A surface that mixes aromatic and aliphatic side chains with many charged ones poses a double problem: a binder must cover the nonpolar parts while accommodating the charges beside them. The largely helical site on this DUF5082 domain-containing protein from Bacillaceae is such a surface, and the binder is a three-helix miniprotein of 64 residues. All structures and binding outcomes here are predictions, with no laboratory measurement behind them.

Target sequence: MSVEIMRSRVQSTENFIETANDKINRLRACRARLMGQEITMAHVKHTFKEPALTKDTWYGKHANEFDAEREAEVVNSYNDLLNEVGETIEKATREIQSTQEVINHQHSLLSDYRIGLERAIEREKER

Starting binder: MKKFKIRAVIAAIQRIASKYSKDGDDAREFAQEWAVRVLDDIGLDKAAKKLNKDLEEAYELLKE

This is the structural model for those sequences.
């Protein structure tokens, strides 16, 4: 196999590893920001039902309808969003792990390709 | 679709506040106080922009 073909294989493998490591770094940073936002969202969740409805503020049939509507459409929707953030964090965690396993395999291939390149260079010198 | 969920929460707050503001002075004062609290005082609009940006980035990275 020619020196130029082996150089191309080495370079392609090096480029793949660099790109995949960049993806992992970006996923880790993004996941960290989402984890911080998940904590904040959980902390402020109770405020969507504040102020409470009392006889000293607003009460009656329409006040009860308002309270039910904010629970159903705001509080529950916020909970669904919080769950989506958690799911996205889990997906990012799995992708980071999976991509690292691919990178580890690519390092093994890179080692073999570098040896093959050295052997190809030596063969050209003997000619 | 998923990048609009926080905007839907904000829109629901605005819609509910507008709906019940028409029920009289007590309803208007309560609903508007509630909407100001959850939209402005806790900074929900700013939080929504940040969350949408970070979710969008995550979704793009997870496609690759």
């Amino acid at each position: 196999m020619s020196v130029e073909i082996m150089r191309s294989r080495v370079q392609s493998t090096e480029n793949f590893i660099e790109t995949a490591n960049d993806k992992i770094n970006r996923l880790r940073a993004c996941r960290a920001r989402l984890m911080g936002q998940e904590i904040t969202m959980a902390h402020v969740k109770h405020t969507f039902k504040e102020p409470a409805l009392t006889k000293d503020t607003w009460y009656g049939k329409h006040a009860n309808e308002f309270d039910a509507e904010r629970e159903a459409e705001v509080v529950n929707s916020y909970n669904d969003l919080l769950n989506e953030v958690g799911e996205t964090i889990e997906k990012a965690t799995r992708e980071i792990q999976s991509t690292q396993e691919v990178i580890n395999h690519q390092h093994s291939l890179l080692s073999d390709y570098r040896i093959g390149l050295e052997r190809a260079i030596e063969r050209e010198k003997e000619r | 679709m998923k990048k609009f969920k926080i905007r839907a929460v904000i829109a629901a707050i605005q819609r509910i506040a507008s709906k019940y503001s028409k029920d009289g002075d007590d309803a208007r004062e309560f609903a508007q106080e509630w909407a100001v609290r959850v939209l402005d005082d806790i900074g929900l609009d700013k939080a929504a922009k940040k969350l949408n940006k970070d979710l969008e980035e995550a979704y793009e990275l997870l496609k690759e």

Each round modifies the running best, initially the starting binder. Residues belong to the binder unless marked as the target's.

Round 1 makes F30R and I42L in helix 2. Phe30 lies among target Pro51, Ala52, Leu53, Thr57, Trp58 and Phe66, while Ile42 grazes target Thr47. The variant is predicted to bind less strongly than the running best. Arg30 hydrogen-bonds to the backbone of target Thr57 but packs only against target Trp58. Leu42 gains contact, so the likelier cause is a charge replacing a ring in a mostly nonpolar pocket.

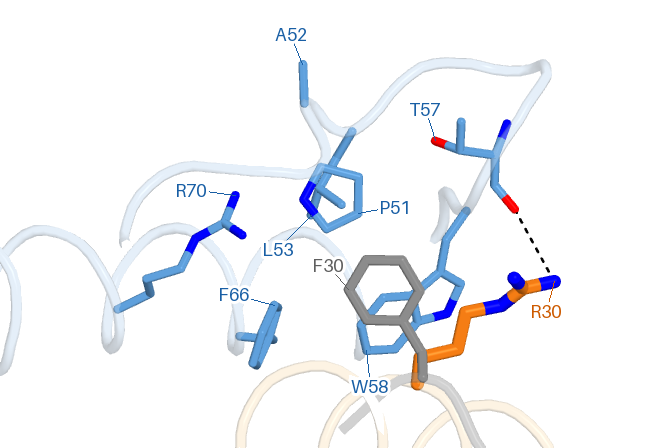
F30R beside target Pro51, Trp58 and Phe66, with the old side chain gray, the new one orange and target residues blue. In every panel, a dashed line is a polar contact in that particular model; the description keeps to bonds found in a majority of the models.

Round 2 makes I6L and I16A in helix 1, where Ile6 touches target Leu81 and Ile16 rests on target Phe66 and Glu69. The binder ends up with worse predicted binding. Leu6 adds target Tyr78, but Ala16 hardly reaches its neighbors, and Arg15 loses its salt bridge to target Glu69. Shortening residue 16 may leave a gap.

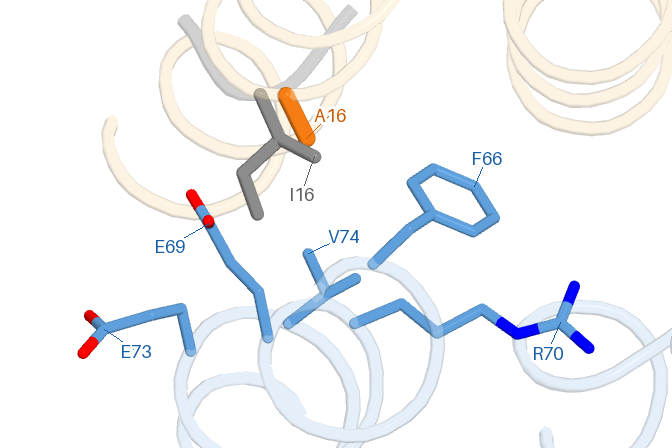
I16A beside target Phe66 and Glu69.

Round 3 makes Y20L and W34Y. Tyr20 covers target Trp58, Glu65 and Phe66 and hydrogen-bonds to target Glu69. Trp34 bonds to the backbone of target Phe48 and touches target Pro51, Phe66, Arg70 and Val74. Predicted binding deteriorates. Tyr34 keeps the backbone bond but misses target Val74, and Leu20 has no hydroxyl to offer target Glu69. Either smaller residue could be responsible.

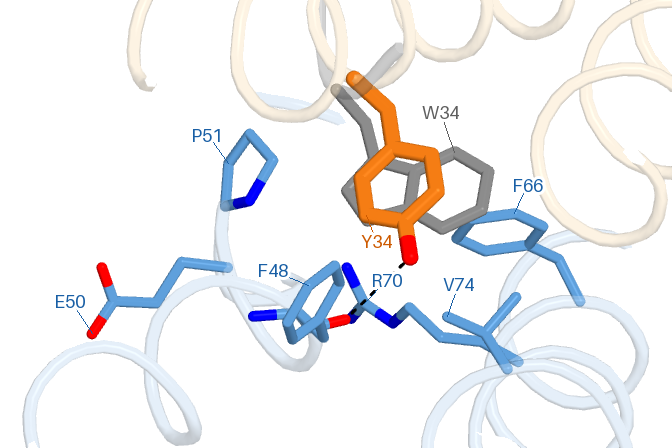
W34Y beside target Phe48, Phe66 and Val74.

Round 4 makes F30W, W34V, L55K and E64I. Besides the two aromatic residues of helix 2, this alters Leu55, which meets target Leu34 and Thr88, and Glu64, which brushes target Lys23. The variant is expected to be a weaker binder than the running best. Trp30 takes over much of the role of Trp34, leaving the contacts with the target's loop unmade, while Lys55 scarcely engages. One large ring apparently cannot serve both places.

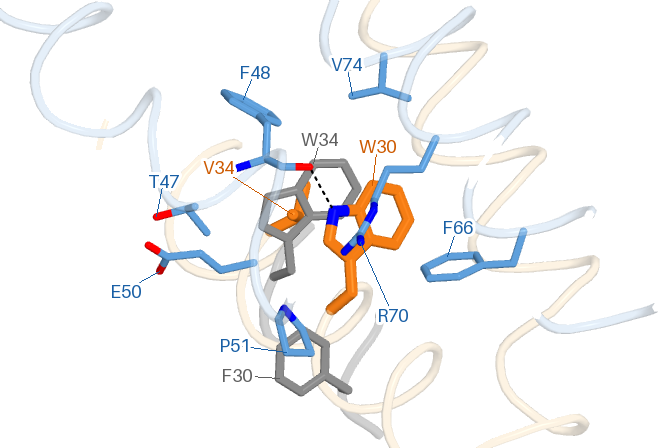
F30W and W34V near target Phe48 and Phe66, with the old binder laid onto the new pose.

Round 5 makes K2R and V9I. Lys2 lies against target Glu84, and Val9 against target Ser77. Set against the running best, the variant shows superior computed binding. Ile9 extends to target Tyr78, whereas Arg2 has no steady partner. The extra nonpolar contact is a plausible cause, though neither substitution is tested alone. Both are carried forward.

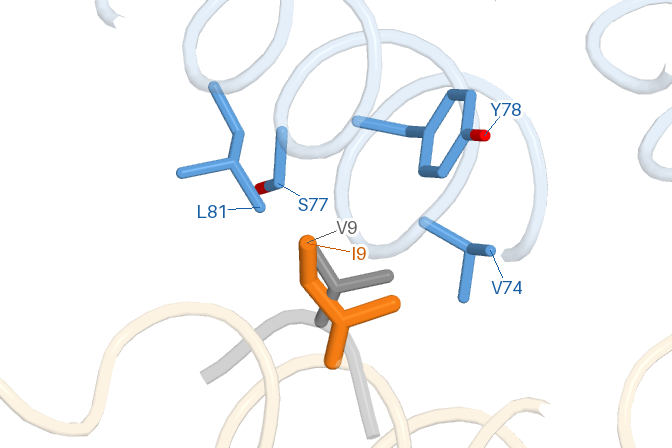
V9I beside target Ser77 and Tyr78.

Round 6 makes F4D and I42E. Phe4 has no lasting contact, while Ile42 now touches target Val44, Thr47 and Phe48. The modelled interface is about as stable as before. Neither new carboxylate engages the target, which suggests that the packing at position 42 is dispensable. The running best is unchanged.

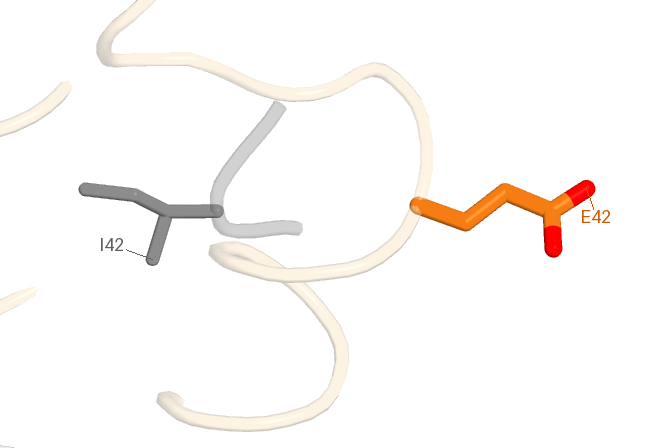
I42E, with the old binder laid onto the new pose and no target residue near enough to draw.

Round 7 makes F30I, V38K, I42L and L44I. Phe30 fills its pocket by the target's loop, and the other three residues all touch target Phe48. The variant is predicted to bind less strongly. Lys38 gains hydrogen bonds to target Thr47, but Ile44 disengages and Ile30 loses target Ala52, Leu53 and Phe66. A branched chain probably cannot span the pocket as a ring does.

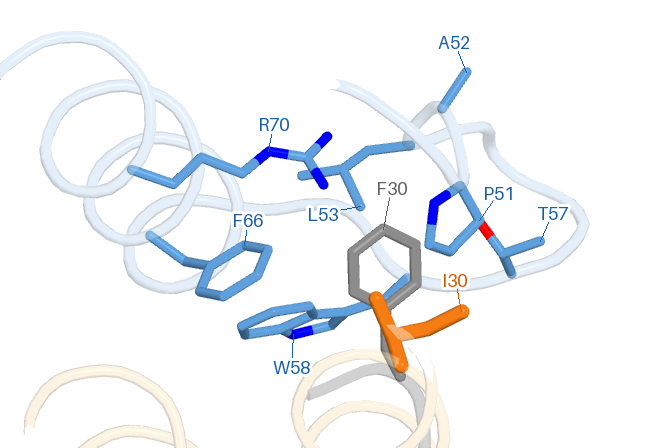
F30I beside target Pro51, Leu53, Trp58 and Phe66.

Round 8 makes M1Y, I9T, Y20D and L62Q. Met1 is free, Ile9 meets target Ser77 and Tyr78, Tyr20 covers target Trp58 and Phe66, and Leu62 touches target Leu27, Lys91 and Glu95. Predicted binding ends up far worse. Thr9 trades packing for a hydrogen bond to target Ser77, Asp20 loses contact, and Gln62 retains only target Lys91. Making three packing residues polar likely sacrifices much buried surface.

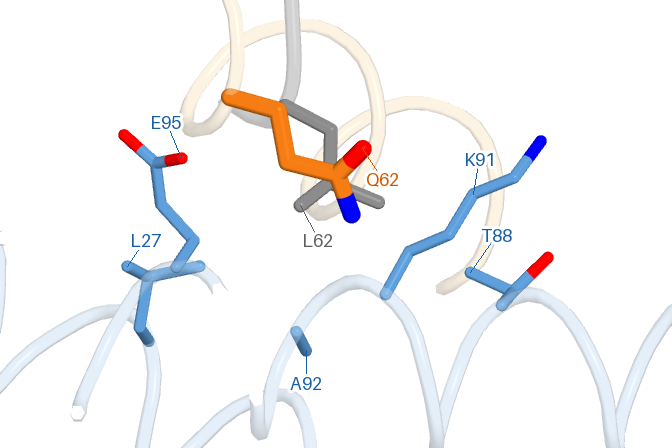
L62Q beside target Leu27, Lys91 and Glu95.

Round 9 makes A27Q, I42V, L55T and L62D. Ala27 touches target Trp58 and Ile42 the patch around target Phe48; in helix 3, Leu55 meets target Leu34, Val85 and Thr88, and Leu62 reaches target Leu27. Computed binding deteriorates sharply. Gln27 and Val42 keep their partners, but Thr55 barely makes contact. Asp62 pairs with target Lys91 while leaving target Leu27 and sitting near the like charge of target Glu95. The two leucines seem the costlier losses.

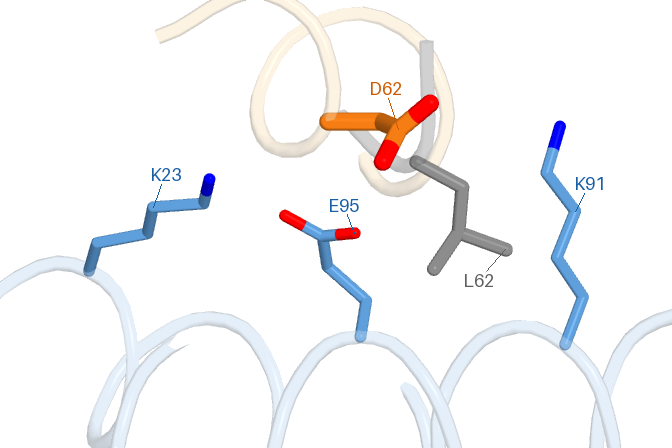
L62D near target Lys91 and Glu95, with the old binder laid onto the new pose.

Round 10 makes I6L and R37N. Ile6 touches target Leu81, and Arg37 forms a salt bridge with target Glu50. Carrying both, the design is expected to be a weaker binder. Leu6 again adds target Tyr78, while the short, neutral Asn37 cannot keep the bridge. That bridge also disappears in round 6 without evident cost, so leucine's shape at position 6 may share the blame.

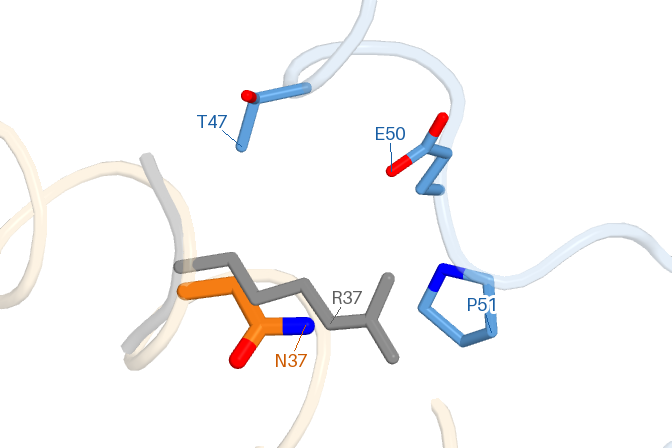
R37N beside target Glu50 and Pro51.

Round 11 makes L61W and E64D. Leu61 rests on target Arg26 and Leu27, and Glu64 skims target Lys23. Set against the running best, predicted binding is practically indistinguishable. Trp61 adds target Lys23, but Lys50 and Leu51 each lose an interaction with target Gln37, perhaps cancelling the gain. Neither substitution is kept.

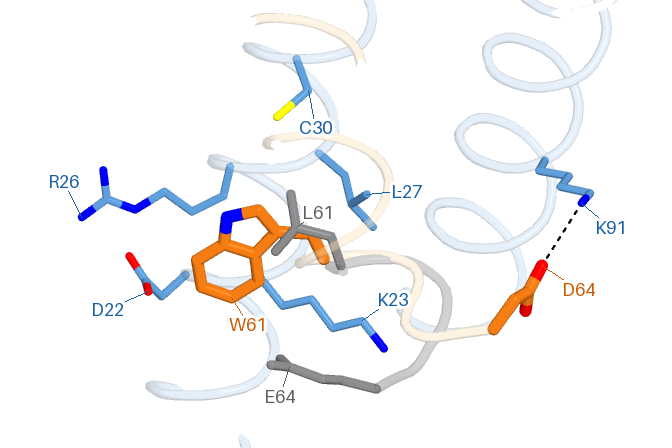
L61W and E64D beside target Lys23, Arg26 and Leu27.

Round 12 makes K19G, F30M, A58S and Y59Q. Lys19 pairs with target Glu69, Phe30 occupies its pocket, Ala58 lightly touches target Cys30, Leu34 and Thr88, and Tyr59 hydrogen-bonds to target Glu84. The modelled interface is much less stable. Met30 keeps most pocket contacts and Gln59 keeps the hydrogen bond, but Gly19 forfeits the salt bridge. Contacts alone hardly explain so large a drop; glycine may also loosen helix 1.

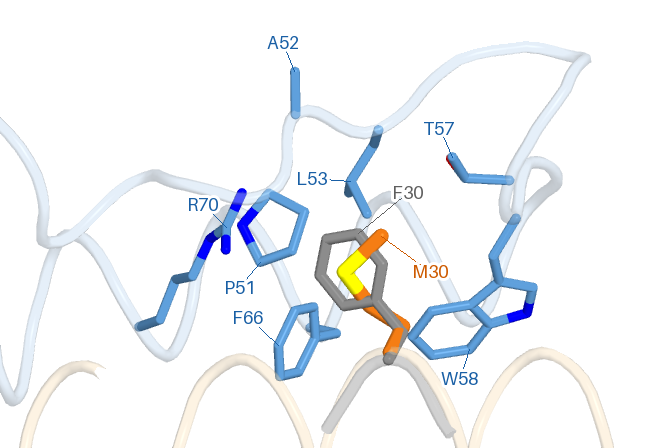
F30M beside target Pro51, Leu53, Trp58 and Phe66.

Round 13 makes A12K, S18E, R37N and Y59I. Ala12 grazes target Glu73 and Val74, Ser18 is free, and Arg37 and Tyr59 engage target Glu50 and Glu84, respectively. The variant is predicted to bind less strongly. Lys12 gains a salt bridge to target Glu73 and a hydrogen bond to target Ser77, but these apparently fail to offset the polar links lost at positions 37 and 59.

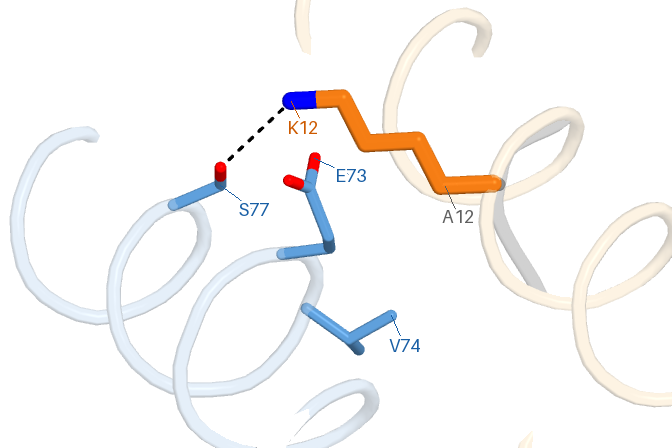
A12K beside target Glu73 and Ser77.

Round 14 makes W34M and A58S. Trp34 bonds to the backbone of target Phe48 and lies against target Phe66, Arg70 and Val74, while Ala58 makes only glancing contact. The binder ends up with worse computed binding. Ser58 changes little, whereas Met34 loses both the hydrogen bond and target Val74. The indole's combination of bulk and a hydrogen-bond donor is probably what is missed.

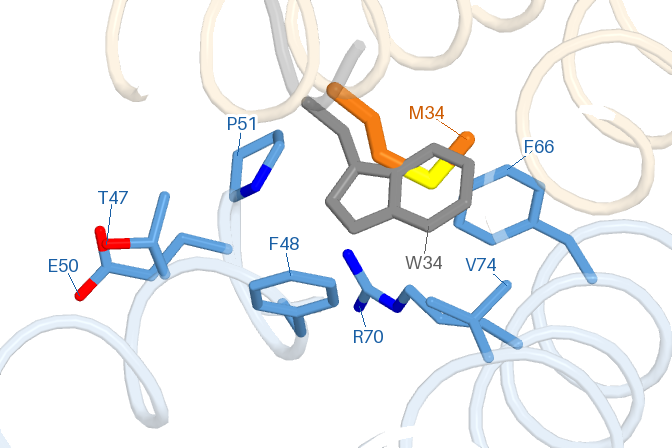
W34M beside target Phe48, Phe66, Arg70 and Val74.

Round 15 makes I16E, Y20F, V38R and Y59R. Ile16 and Tyr20 both meet target Phe66 and Glu69, Val38 touches target Thr47 and Phe48, and Tyr59 bonds to target Glu84. Predicted binding deteriorates greatly. Arg38 gains hydrogen bonds to the target's backbone and Arg59 a salt bridge. However, target Glu69 now faces the like charge of Glu16 and loses both the Tyr20 hydroxyl and its pairing with Arg15, which likely outweighs those gains.

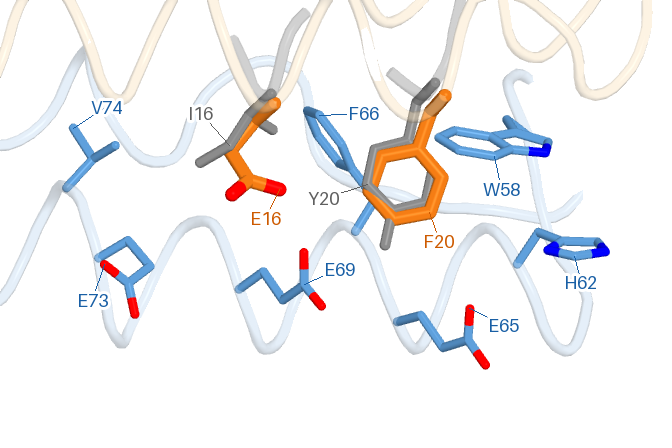
Y20F and I16E beside target Trp58, Phe66 and Glu69.

Round 16 makes I6L, I16L, D26Y and R37S. Ile6 touches target Leu81, Ile16 target Phe66 and Glu69, and Arg37 target Glu50, while Asp26 skirts target Thr57 and Trp58. The variant is expected to be a weaker binder. Leu16 exchanges target Phe66 for target Arg70, Ser37 loses the salt bridge, and Tyr26 adds little. Leu6 reaches target Tyr78 as before, and the individual effects cannot be separated.

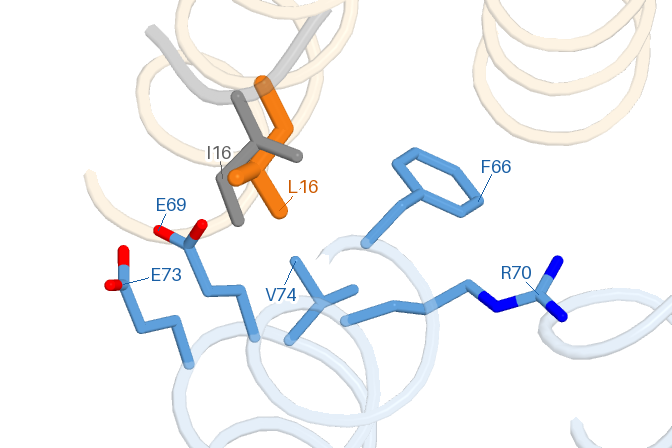
I16L beside target Phe66, Glu69 and Arg70.

Round 17 makes I6V, F30Y, I42Y and L62M. Ile6 meets target Leu81, Phe30 its pocket, Ile42 target Val44, Thr47 and Phe48, and Leu62 target Leu27, Lys91 and Glu95. Against the running best, predicted binding is superior. Tyr30 keeps most of the ring's packing and adds hydrogen bonds to target Arg70 and the backbone of target Pro51. Met62 adds target Ala92, Val6 holds target Leu81, and Tyr42 retains only target Val44. Satisfying polar groups while keeping the pocket filled plausibly helps, though no single substitution can be credited. All four are carried forward.

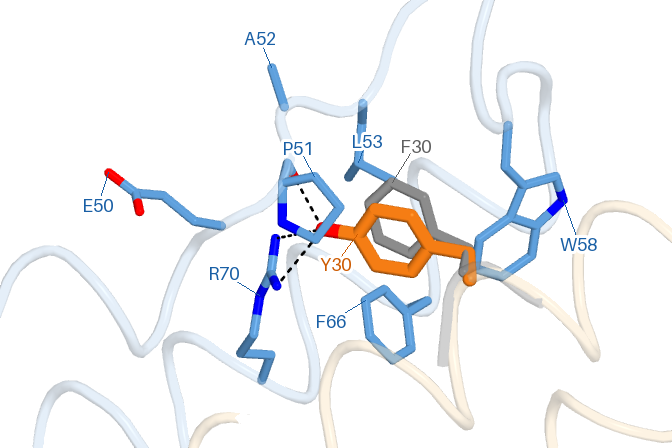
F30Y beside target Pro51, Trp58, Phe66 and Arg70.

Round 18 makes K5R, I9V, A12E and D26N. Lys5 pairs with target Glu84, Ile9 touches target Ser77, Ala12 lies near target Glu73, and Asp26 now rests on target Trp58. The modelled interface is less stable. Arg5 and Val9 keep their partners, and Asn26 loosens its contact. Glu12 sits against target Glu73, which loses its salt bridge to Arg15, so repulsion is a likely contributor.

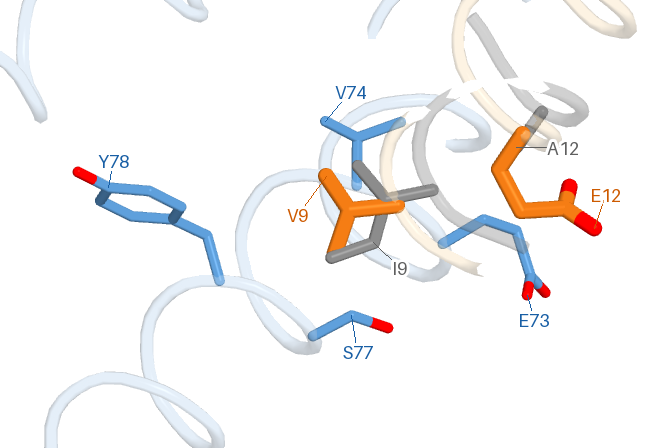
I9V and A12E beside target Glu73, Ser77 and Tyr78.

The overall best is the round 17 design, carrying K2R, I6V, V9I, F30Y, I42Y and L62M. It is predicted to bind far better than the starting binder, and its interface is modelled with confidence.

Final binder: MRKFKVRAIIAAIQRIASKYSKDGDDAREYAQEWAVRVLDDYGLDKAAKKLNKDLEEAYELMKE

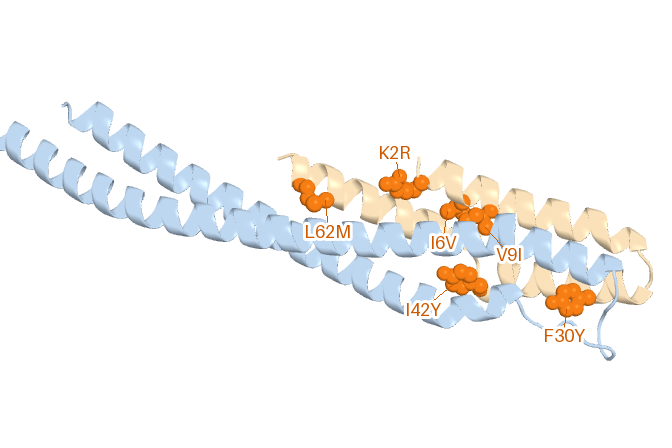
The final complex, with the target pale blue, the binder pale orange and side chains that differ from the start as orange spheres.

The predictions favor an aromatic center of Tyr20, Tyr30 and Trp34 around target Phe66, each ring combining packing with hydrogen bonding. They favor nonpolar support from Ile9 and Ile16 in helix 1 and from Leu55 and Met62 in helix 3, alongside Leu51, which is never varied. At the edges, Lys5, Arg15, Lys19 and Arg37 complement the target's glutamates, while positions 4, 42, 61 and 64 appear tolerant. Because the substitutions come in groups, these assignments remain inferences. The predictions disfavor shrinking the central rings, making the supporting residues polar, and placing acids at positions 12 or 16 beside target Glu73 and Glu69. A new polar bond looks most useful when the packing around it is preserved.